Binding a mixed hydrophobic and acidic surface on a DUF5714 protein

This site on a DUF5714 domain-containing protein posed two chemical demands. Its helices offered aliphatic and aromatic groups to be buried, while the adjoining loops presented carboxylates and backbone groups that needed polar partners in place of water. A 65-residue helical minibinder had to accommodate both. All structures and binding outcomes described here were computed, not measured.

Target sequence: MDEKYKLIKNECLNSNTRNPIELILSIMKKDYINIHGPEHHVLDGSCFLTTMHNAGVEFDLDKALDEMIVRGQKMPGATCGQWGMCGSSASVGAALAIVHETGPLSNNQYYKDNLSYVSKALGKLADVGGPRCCKRNAFLSILTAIDFVNEQYGIKLTKQEVKCIFSNKNKQCIGMRCPFYKDESND

Starting binder: QTEDEERADRVFRRFARGAEEADPASFVAARERRMERDGLSFEELSPSEQSTYLRGLRRAEEEAQ

A model of the two together, with the target as the first chain:
Amino acid sequence: MDEKYKLIKNECLNSNTRNPIELILSIMKKDYINIHGPEHHVLDGSCFLTTMHNAGVEFDLDKALDEMIVRGQKMPGATCGQWGMCGSSASVGAALAIVHETGPLSNNQYYKDNLSYVSKALGKLADVGGPRCCKRNAFLSILTAIDFVNEQYGIKLTKQEVKCIFSNKNKQCIGMRCPFYKDESND
Amino acid sequence: QTEDEERADRVFRRFARGAEEADPASFVAARERRMERDGLSFEELSPSEQSTYLRGLRRAEEEAQ
Repeated sequence: MDEKYKLIKNECLNSNTRNPIELILSIMKKDYINIHGPEHHVLDGSCFLTTMHNAGVEFDLDKALDEMIVRGQKMPGATCGQWGMCGSSASVGAALAIVHETGPLSNNQYYKDNLSYVSKALGKLADVGGPRCCKRNAFLSILTAIDFVNEQYGIKLTKQEVKCIFSNKNKQCIGMRCPFYKDESND
Repeated sequence: QTEDEERADRVFRRFARGAEEADPASFVAARERRMERDGLSFEELSPSEQSTYLRGLRRAEEEAQ
């Protein structure tokens, strides 16, 4: 197991938050998380799993995070531009699939829910457009997931306003086109 | 009842217990939205779904009083 993914898992296991934006921001600040990178295929879903568990959804978080690490590492890089998909949305979708215990042969409402979530998340990404940003995509995918599970299941995840702190490290930042861009021109 | 239906029922309970206990009104509203979306009446719900829904209704009314 890559050391980076063990570190992500440990941060998740040590968190009590129900706010996945708070959790992912705290981990994104670590030196071992790149501005853009395939670690988001594990990170984004891991944060979401963690907060569902902390909100009272009953499952073994330790085992779920191990499965998230497995599934996230199977996702190819560059999906956002080359496949009409997003590794962040797929990561959060996999987190749901883990808790829903779904597979390709499942024939129940949870199979539909997994796909419905990803469809909504991809729609949000499409509204903003490219070039890809792993931070923007993570925020959109997670904010969409919070609303989705609260509405569908009546659980109580919390969220916060996102003002991005990564713009100065991101050569492909789209500036004011990004809903999370922090305009500090007056500061 | 198929293995897939048994798994779905287990997943339902996984979400339902915590949600119903934390906020019965929100849980009941979420269940009603899903029933409407799927065109399901109360009688078409599984026994587990029926009992949890009724418990949520009772608790939601008690909290509103």

In the starting model, helix 1 laid V11 against target H100 and Y110, and F15 against target V57, V99, H100 and Y153. R10 and R14 paired with target E101, and R17 with target E58, while helix 2 lay along target E151 to Y153. Throughout, residues belong to the binder unless marked as the target's.

1. With D23G+E43S+E49Q present, the binder's predicted hold tightened, and the variant became the current lead. G23 gave up a salt bridge to target K156, but A22 settled against that lysine, and G18 and S26 gained hydrogen bonds to the backbone of target G56 and G154, respectively. A few other polar contacts were lost, and positions 43 and 49 remained peripheral. A more flexible loop may have let the helices seat better, although no swap was tested alone.

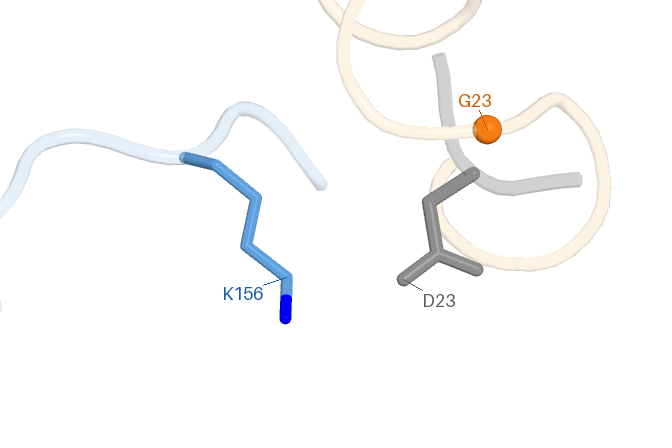
D23G near target K156, with the old side chain in gray, the new in orange and target residues in blue. Throughout, dashed lines are the polar contacts of just the one model drawn; only those that persist from model to model count as bonds in the text.

2. Edited by G23D+R31Q+Q49E, the binder was expected to bind less strongly. The salt bridge to target K156 returned, the new contacts of G18, A22 and S26 disappeared, and Q31 lost the arginine's hydrogen bond to target Q109. This reversal suggested that seating against the target's backbone was worth more than the ion pair.

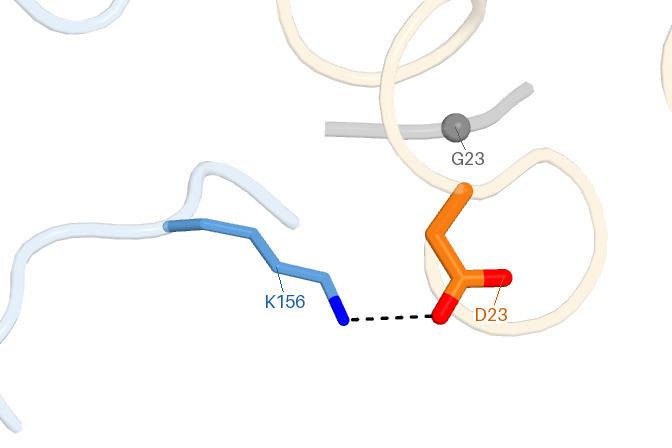
G23D beside target K156.

3. D4S+R7I+R17L was flagged for a large predicted loss of affinity. D4 had hydrogen-bonded to target N107 and N108, and the arginines had rested on target E101 and E58. The variant could not be placed reliably, perhaps because a shortened polar group and two hydrocarbons suited these polar loops poorly.

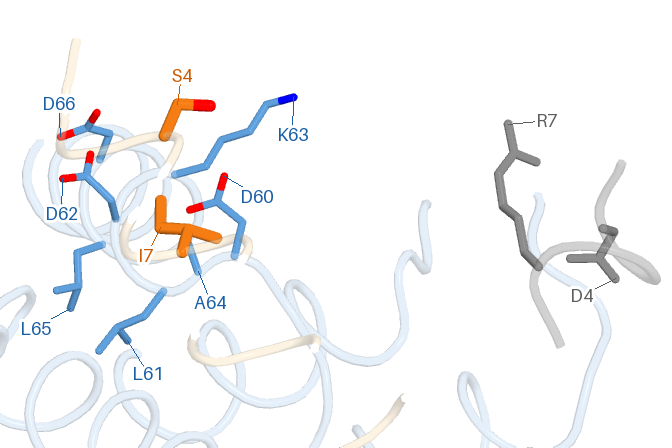
D4S and R7I, overlaid on the earlier design's pose, with target D60 to D66.

4. Once V11I+A22G was introduced, the modelled hold loosened sharply. V11 had fitted against target H100 and Y110, and A22 against target K156. No dependable binding mode emerged. Isoleucine may have crowded a snug site, or glycine may have weakened the end of helix 1.

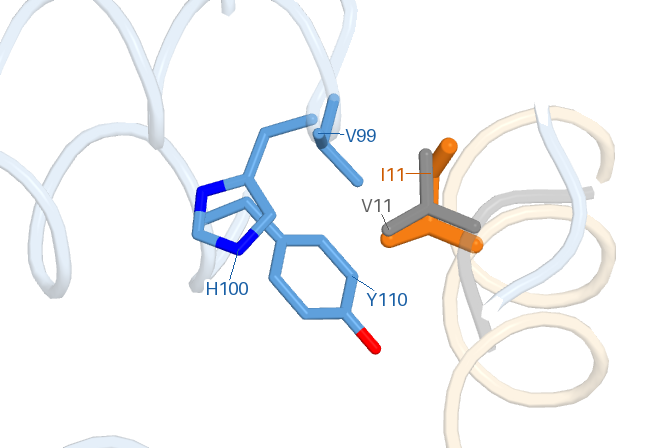
V11I among target V99, H100 and Y110.

5. The binder carrying R7K+E21G+F27Y was predicted to bind less strongly. K7 only grazed target E101, G21 lost the packing on target G56, and Y27 lacked even the phenylalanine's faint contact with target Y153 and G154. R31 also released target Q109. Several small losses at the rim probably added up.

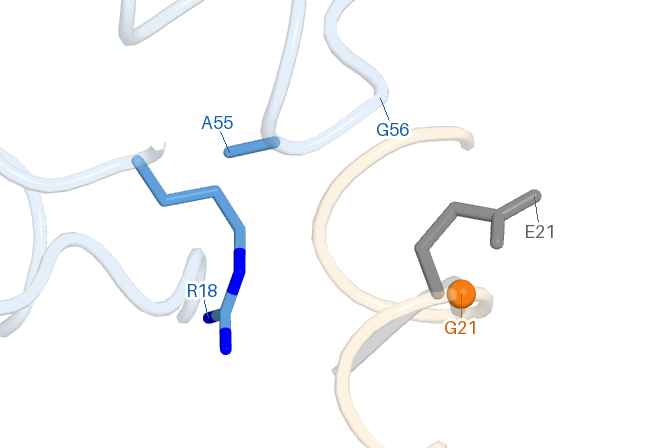
E21G near target R18, A55 and G56.

6. For D4Y+F15I+G18A, the calculation signalled a steep fall in affinity. F15 had nestled among target M52, V57, V99, H100, Y153 and I155, G18 had bonded backbone to backbone with target G56, and D4 had held target N107 and N108. With no trustworthy placement, a poorly filled pocket, an obstructing methyl group and lost hydrogen bonds all remained plausible causes.

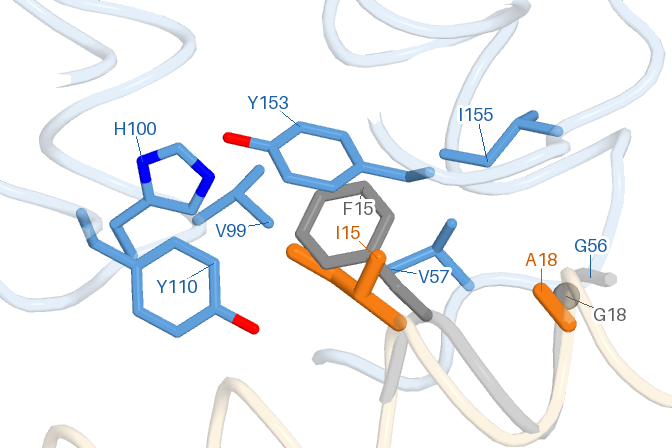
F15I and G18A with target G56, V57, V99, H100, Y153 and I155.

7. With E6R+G56F in place, the computed hold tightened, giving a new current lead. Neither binder position touched the target steadily, before or after. Elsewhere, R14 regained a backbone hydrogen bond with target E58, and R34 leaned on target Q152. Replacing a glycine may have stiffened helix 3, but the swapped residues' contacts offered no explanation.

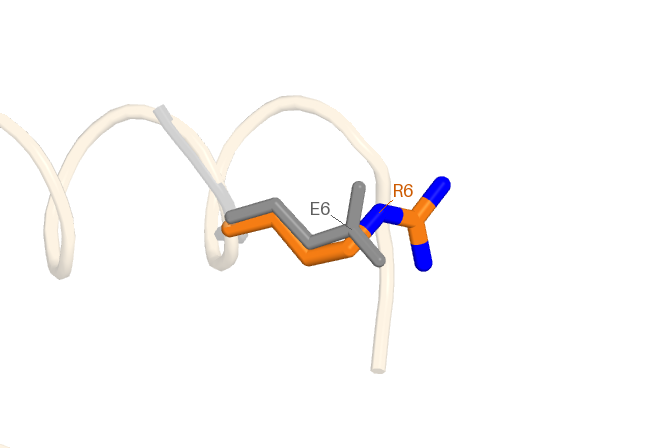
E6R, with no target residue close enough to be drawn.

8. After F12I+R17K+E21V, weaker binding was predicted. Position 12 lost its backbone hydrogen bond to target Y110, K17 touched target E58 without the former salt bridge, and R14 lost a hydrogen bond to that glutamate's backbone. Position 21 stayed marginal. The β-branched swaps may have disturbed how helix 1 sat.

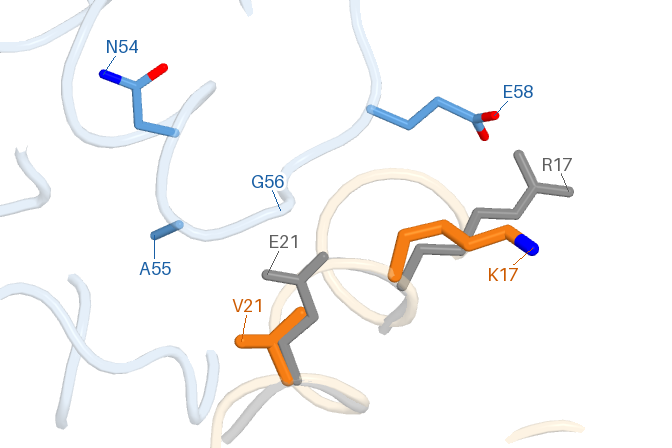
R17K and E21V near target N54, A55, G56 and E58.

9. A8G+R17Q+R31F registered as making little difference to predicted affinity and was not kept. G8 merely brushed target Y110, where alanine had packed, and position 31 remained out of contact. Q17 still lay against target E58 but formed no salt bridge, which suggested that this ion pair was dispensable.

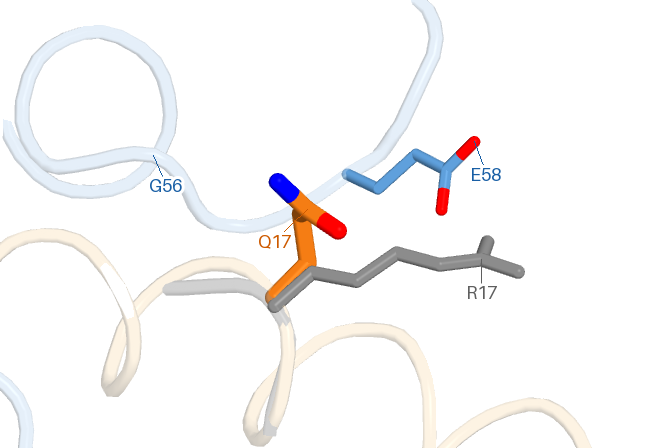
R17Q beside target G56 and E58.

10. With R17H+E21P+A30V present, the expected hold loosened greatly. R17 had paired with target E58 and A30 had sat against target Y153, but the variant found no convincing position. Proline may have distorted helix 1, or valine may have been too bulky beside the tyrosine.

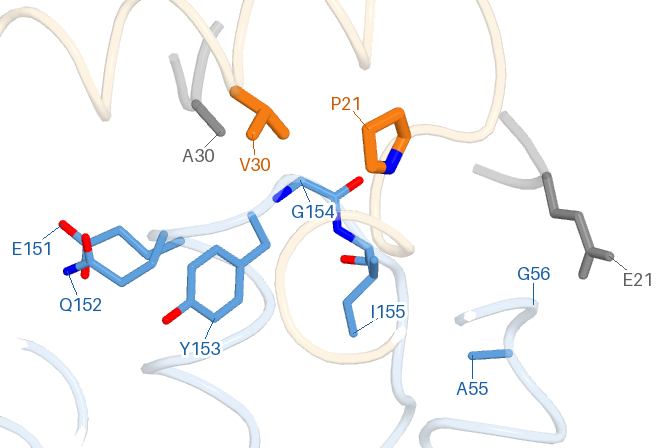
A30V and E21P, overlaid on the earlier design's pose, with target A55, G56 and E151 to I155.

11. Edited by S26A+R31T+D38E, the binder was predicted to bind more strongly and became the current lead. A26 replaced a hydrogen bond to target G154 with simple packing, T31 made no lasting contact, and E38 skimmed target Q109 and K112. R34 left target D113 and Q152 to hydrogen-bond with target Q109. Alanine and glutamate favor helices more than serine and aspartate do, so a steadier helix 2 may have contributed.

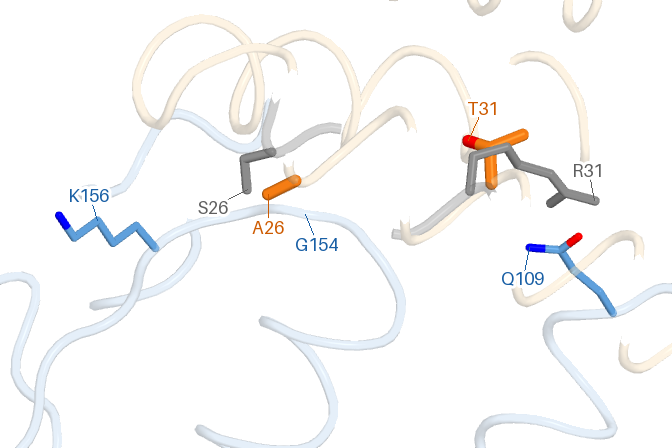
S26A and R31T with target Q109, G154 and K156.

12. D4N+F15H+A26F was flagged for a large drop in computed affinity. H15 hydrogen-bonded to target H100 but lost the packing on target M52, V57, V99 and I155. N4 no longer bonded to target N108, while F26 still rested on target G154. The likeliest cost was a smaller, polar ring in a largely hydrophobic pocket, though that swap was not isolated.

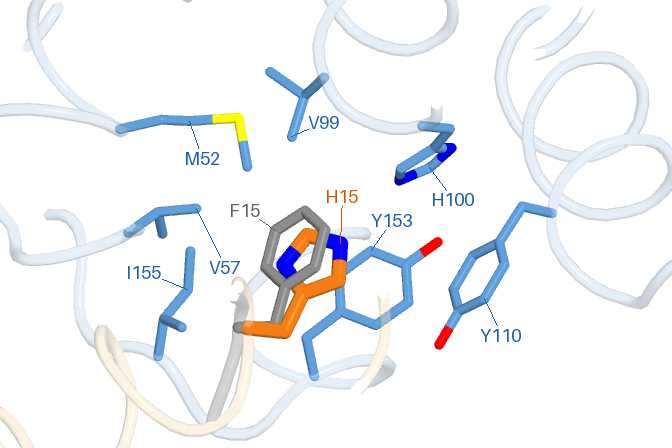
F15H among target M52, V57, V99, H100, Y153 and I155.

13. Given R17W+E21D+A30L, the modelled hold became far looser. R17 had engaged target E58, A30 had met target Y153, and E21 had contributed little contact. The new arrangement was too uncertain to read, but tryptophan or leucine may have propped the surfaces apart.

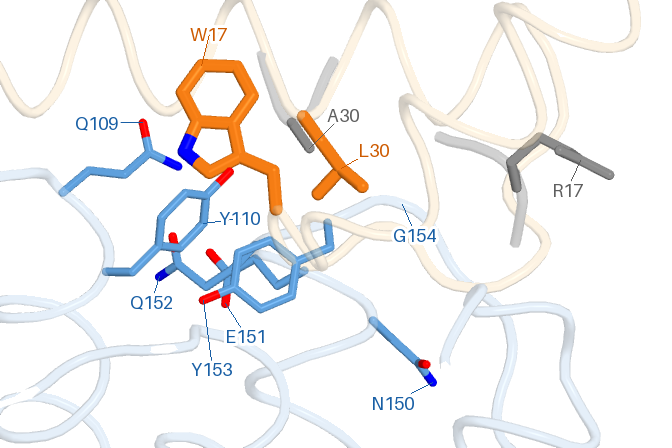
A30L and R17W, overlaid on the earlier design's pose, with target Q109, Y110 and N150 to G154.

14. The binder bearing R10H+R17D+R34T was expected to bind much less strongly. H10 lost the salt bridge to target E101, D17 set a negative charge beside target E58, and T34 lost the hydrogen bond to target Q109. The backbone bond from F12 to target Y110 also vanished. Since neutral Q17 had been tolerated, repulsion probably mattered more there than the missing ion pair.

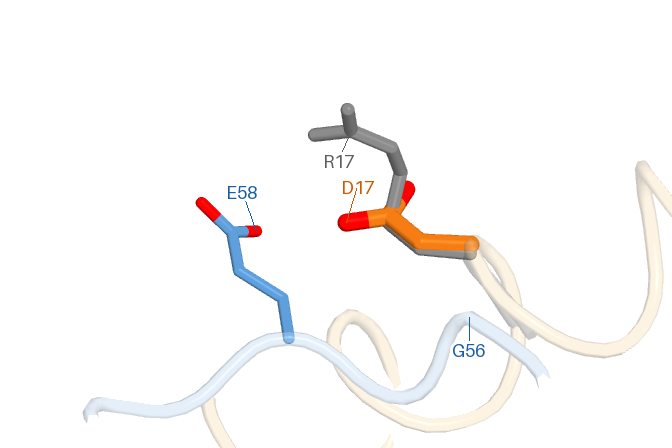
R17D beside target G56 and E58.

15. For A8I+R14H+R34K, the prediction warned of a major affinity loss. A8 had fitted against target N108 and Y110, and R34 had bonded to target Q109. R14 had linked target E101 with the backbone of target E58 and V99, a span that histidine was unlikely to match. No credible complex was obtained to separate these effects.

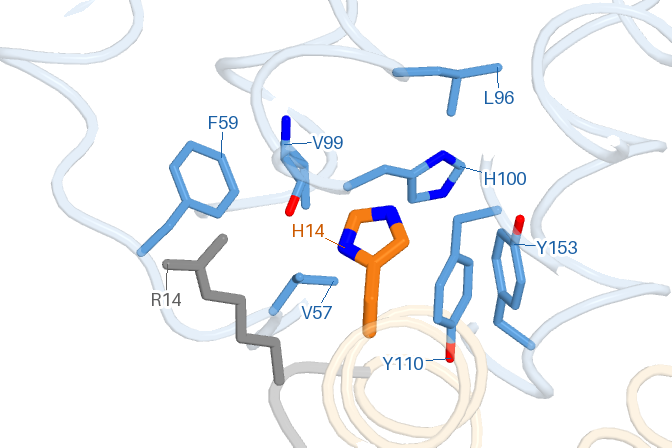
R14H, overlaid on the earlier design's pose, with target V57, F59, V99 and H100.

16. With A19E+A30E+R34K present, the predicted hold slackened severely. The alanines had lain beside target Y153, with A19 also near target I155, and R34 had held target Q109. The variant's placement was unresolved, but pressing carboxylates against a nonpolar patch would plausibly have carried a heavy desolvation cost.

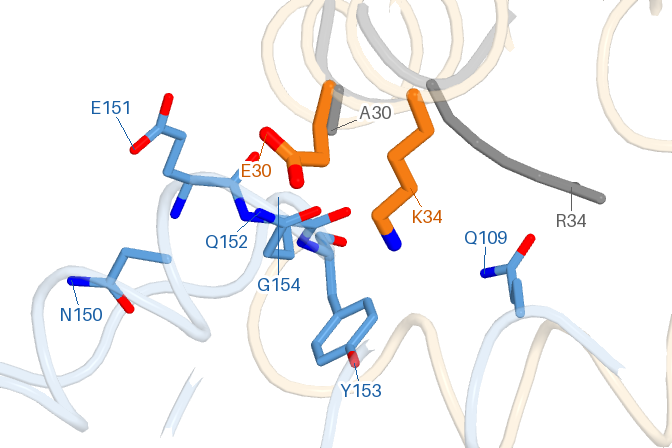
A30E and R34K, overlaid on the earlier design's pose, with target Q109 and N150 to G154.

The best design overall came from trial 11. It carried E6R+D23G+S26A+R31T+D38E+E43S+E49Q+G56F, had a confidently modelled interface and was predicted to bind far better than the starting binder.

Final binder: QTEDERRADRVFRRFARGAEEAGPAAFVAATERRMEREGLSFSELSPSQQSTYLRFLRRAEEEAQ

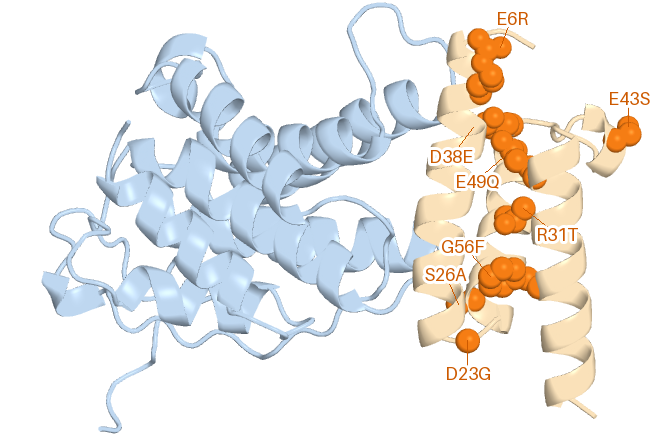
The final complex, with the target pale blue, the binder pale orange and side chains that differ from the start as orange spheres.

For this target, the predictions favored a hydrophobic center on helix 1, with F15 filling the pocket around target V57, V99 and Y153, and compact A8 and V11 against target Y110. Around it they favored polar partners: D4 for target N107 and N108, R10 for target E101, and R14 for both that glutamate and the nearby backbone. On helix 2, R33, R34 and R37 reached target E151, Q109 and Q152, respectively. Small residues suited the close approaches at G18, A22, A26 and A30, as glycine did the loop at position 23. Because swaps came in groups, each preference remained an inference. On that footing, the predictions argued against a polar or branched replacement for F15, a shorter side chain at 14, added bulk at 8, 11, 18 or 30, and negative charge facing target E58 or Y153.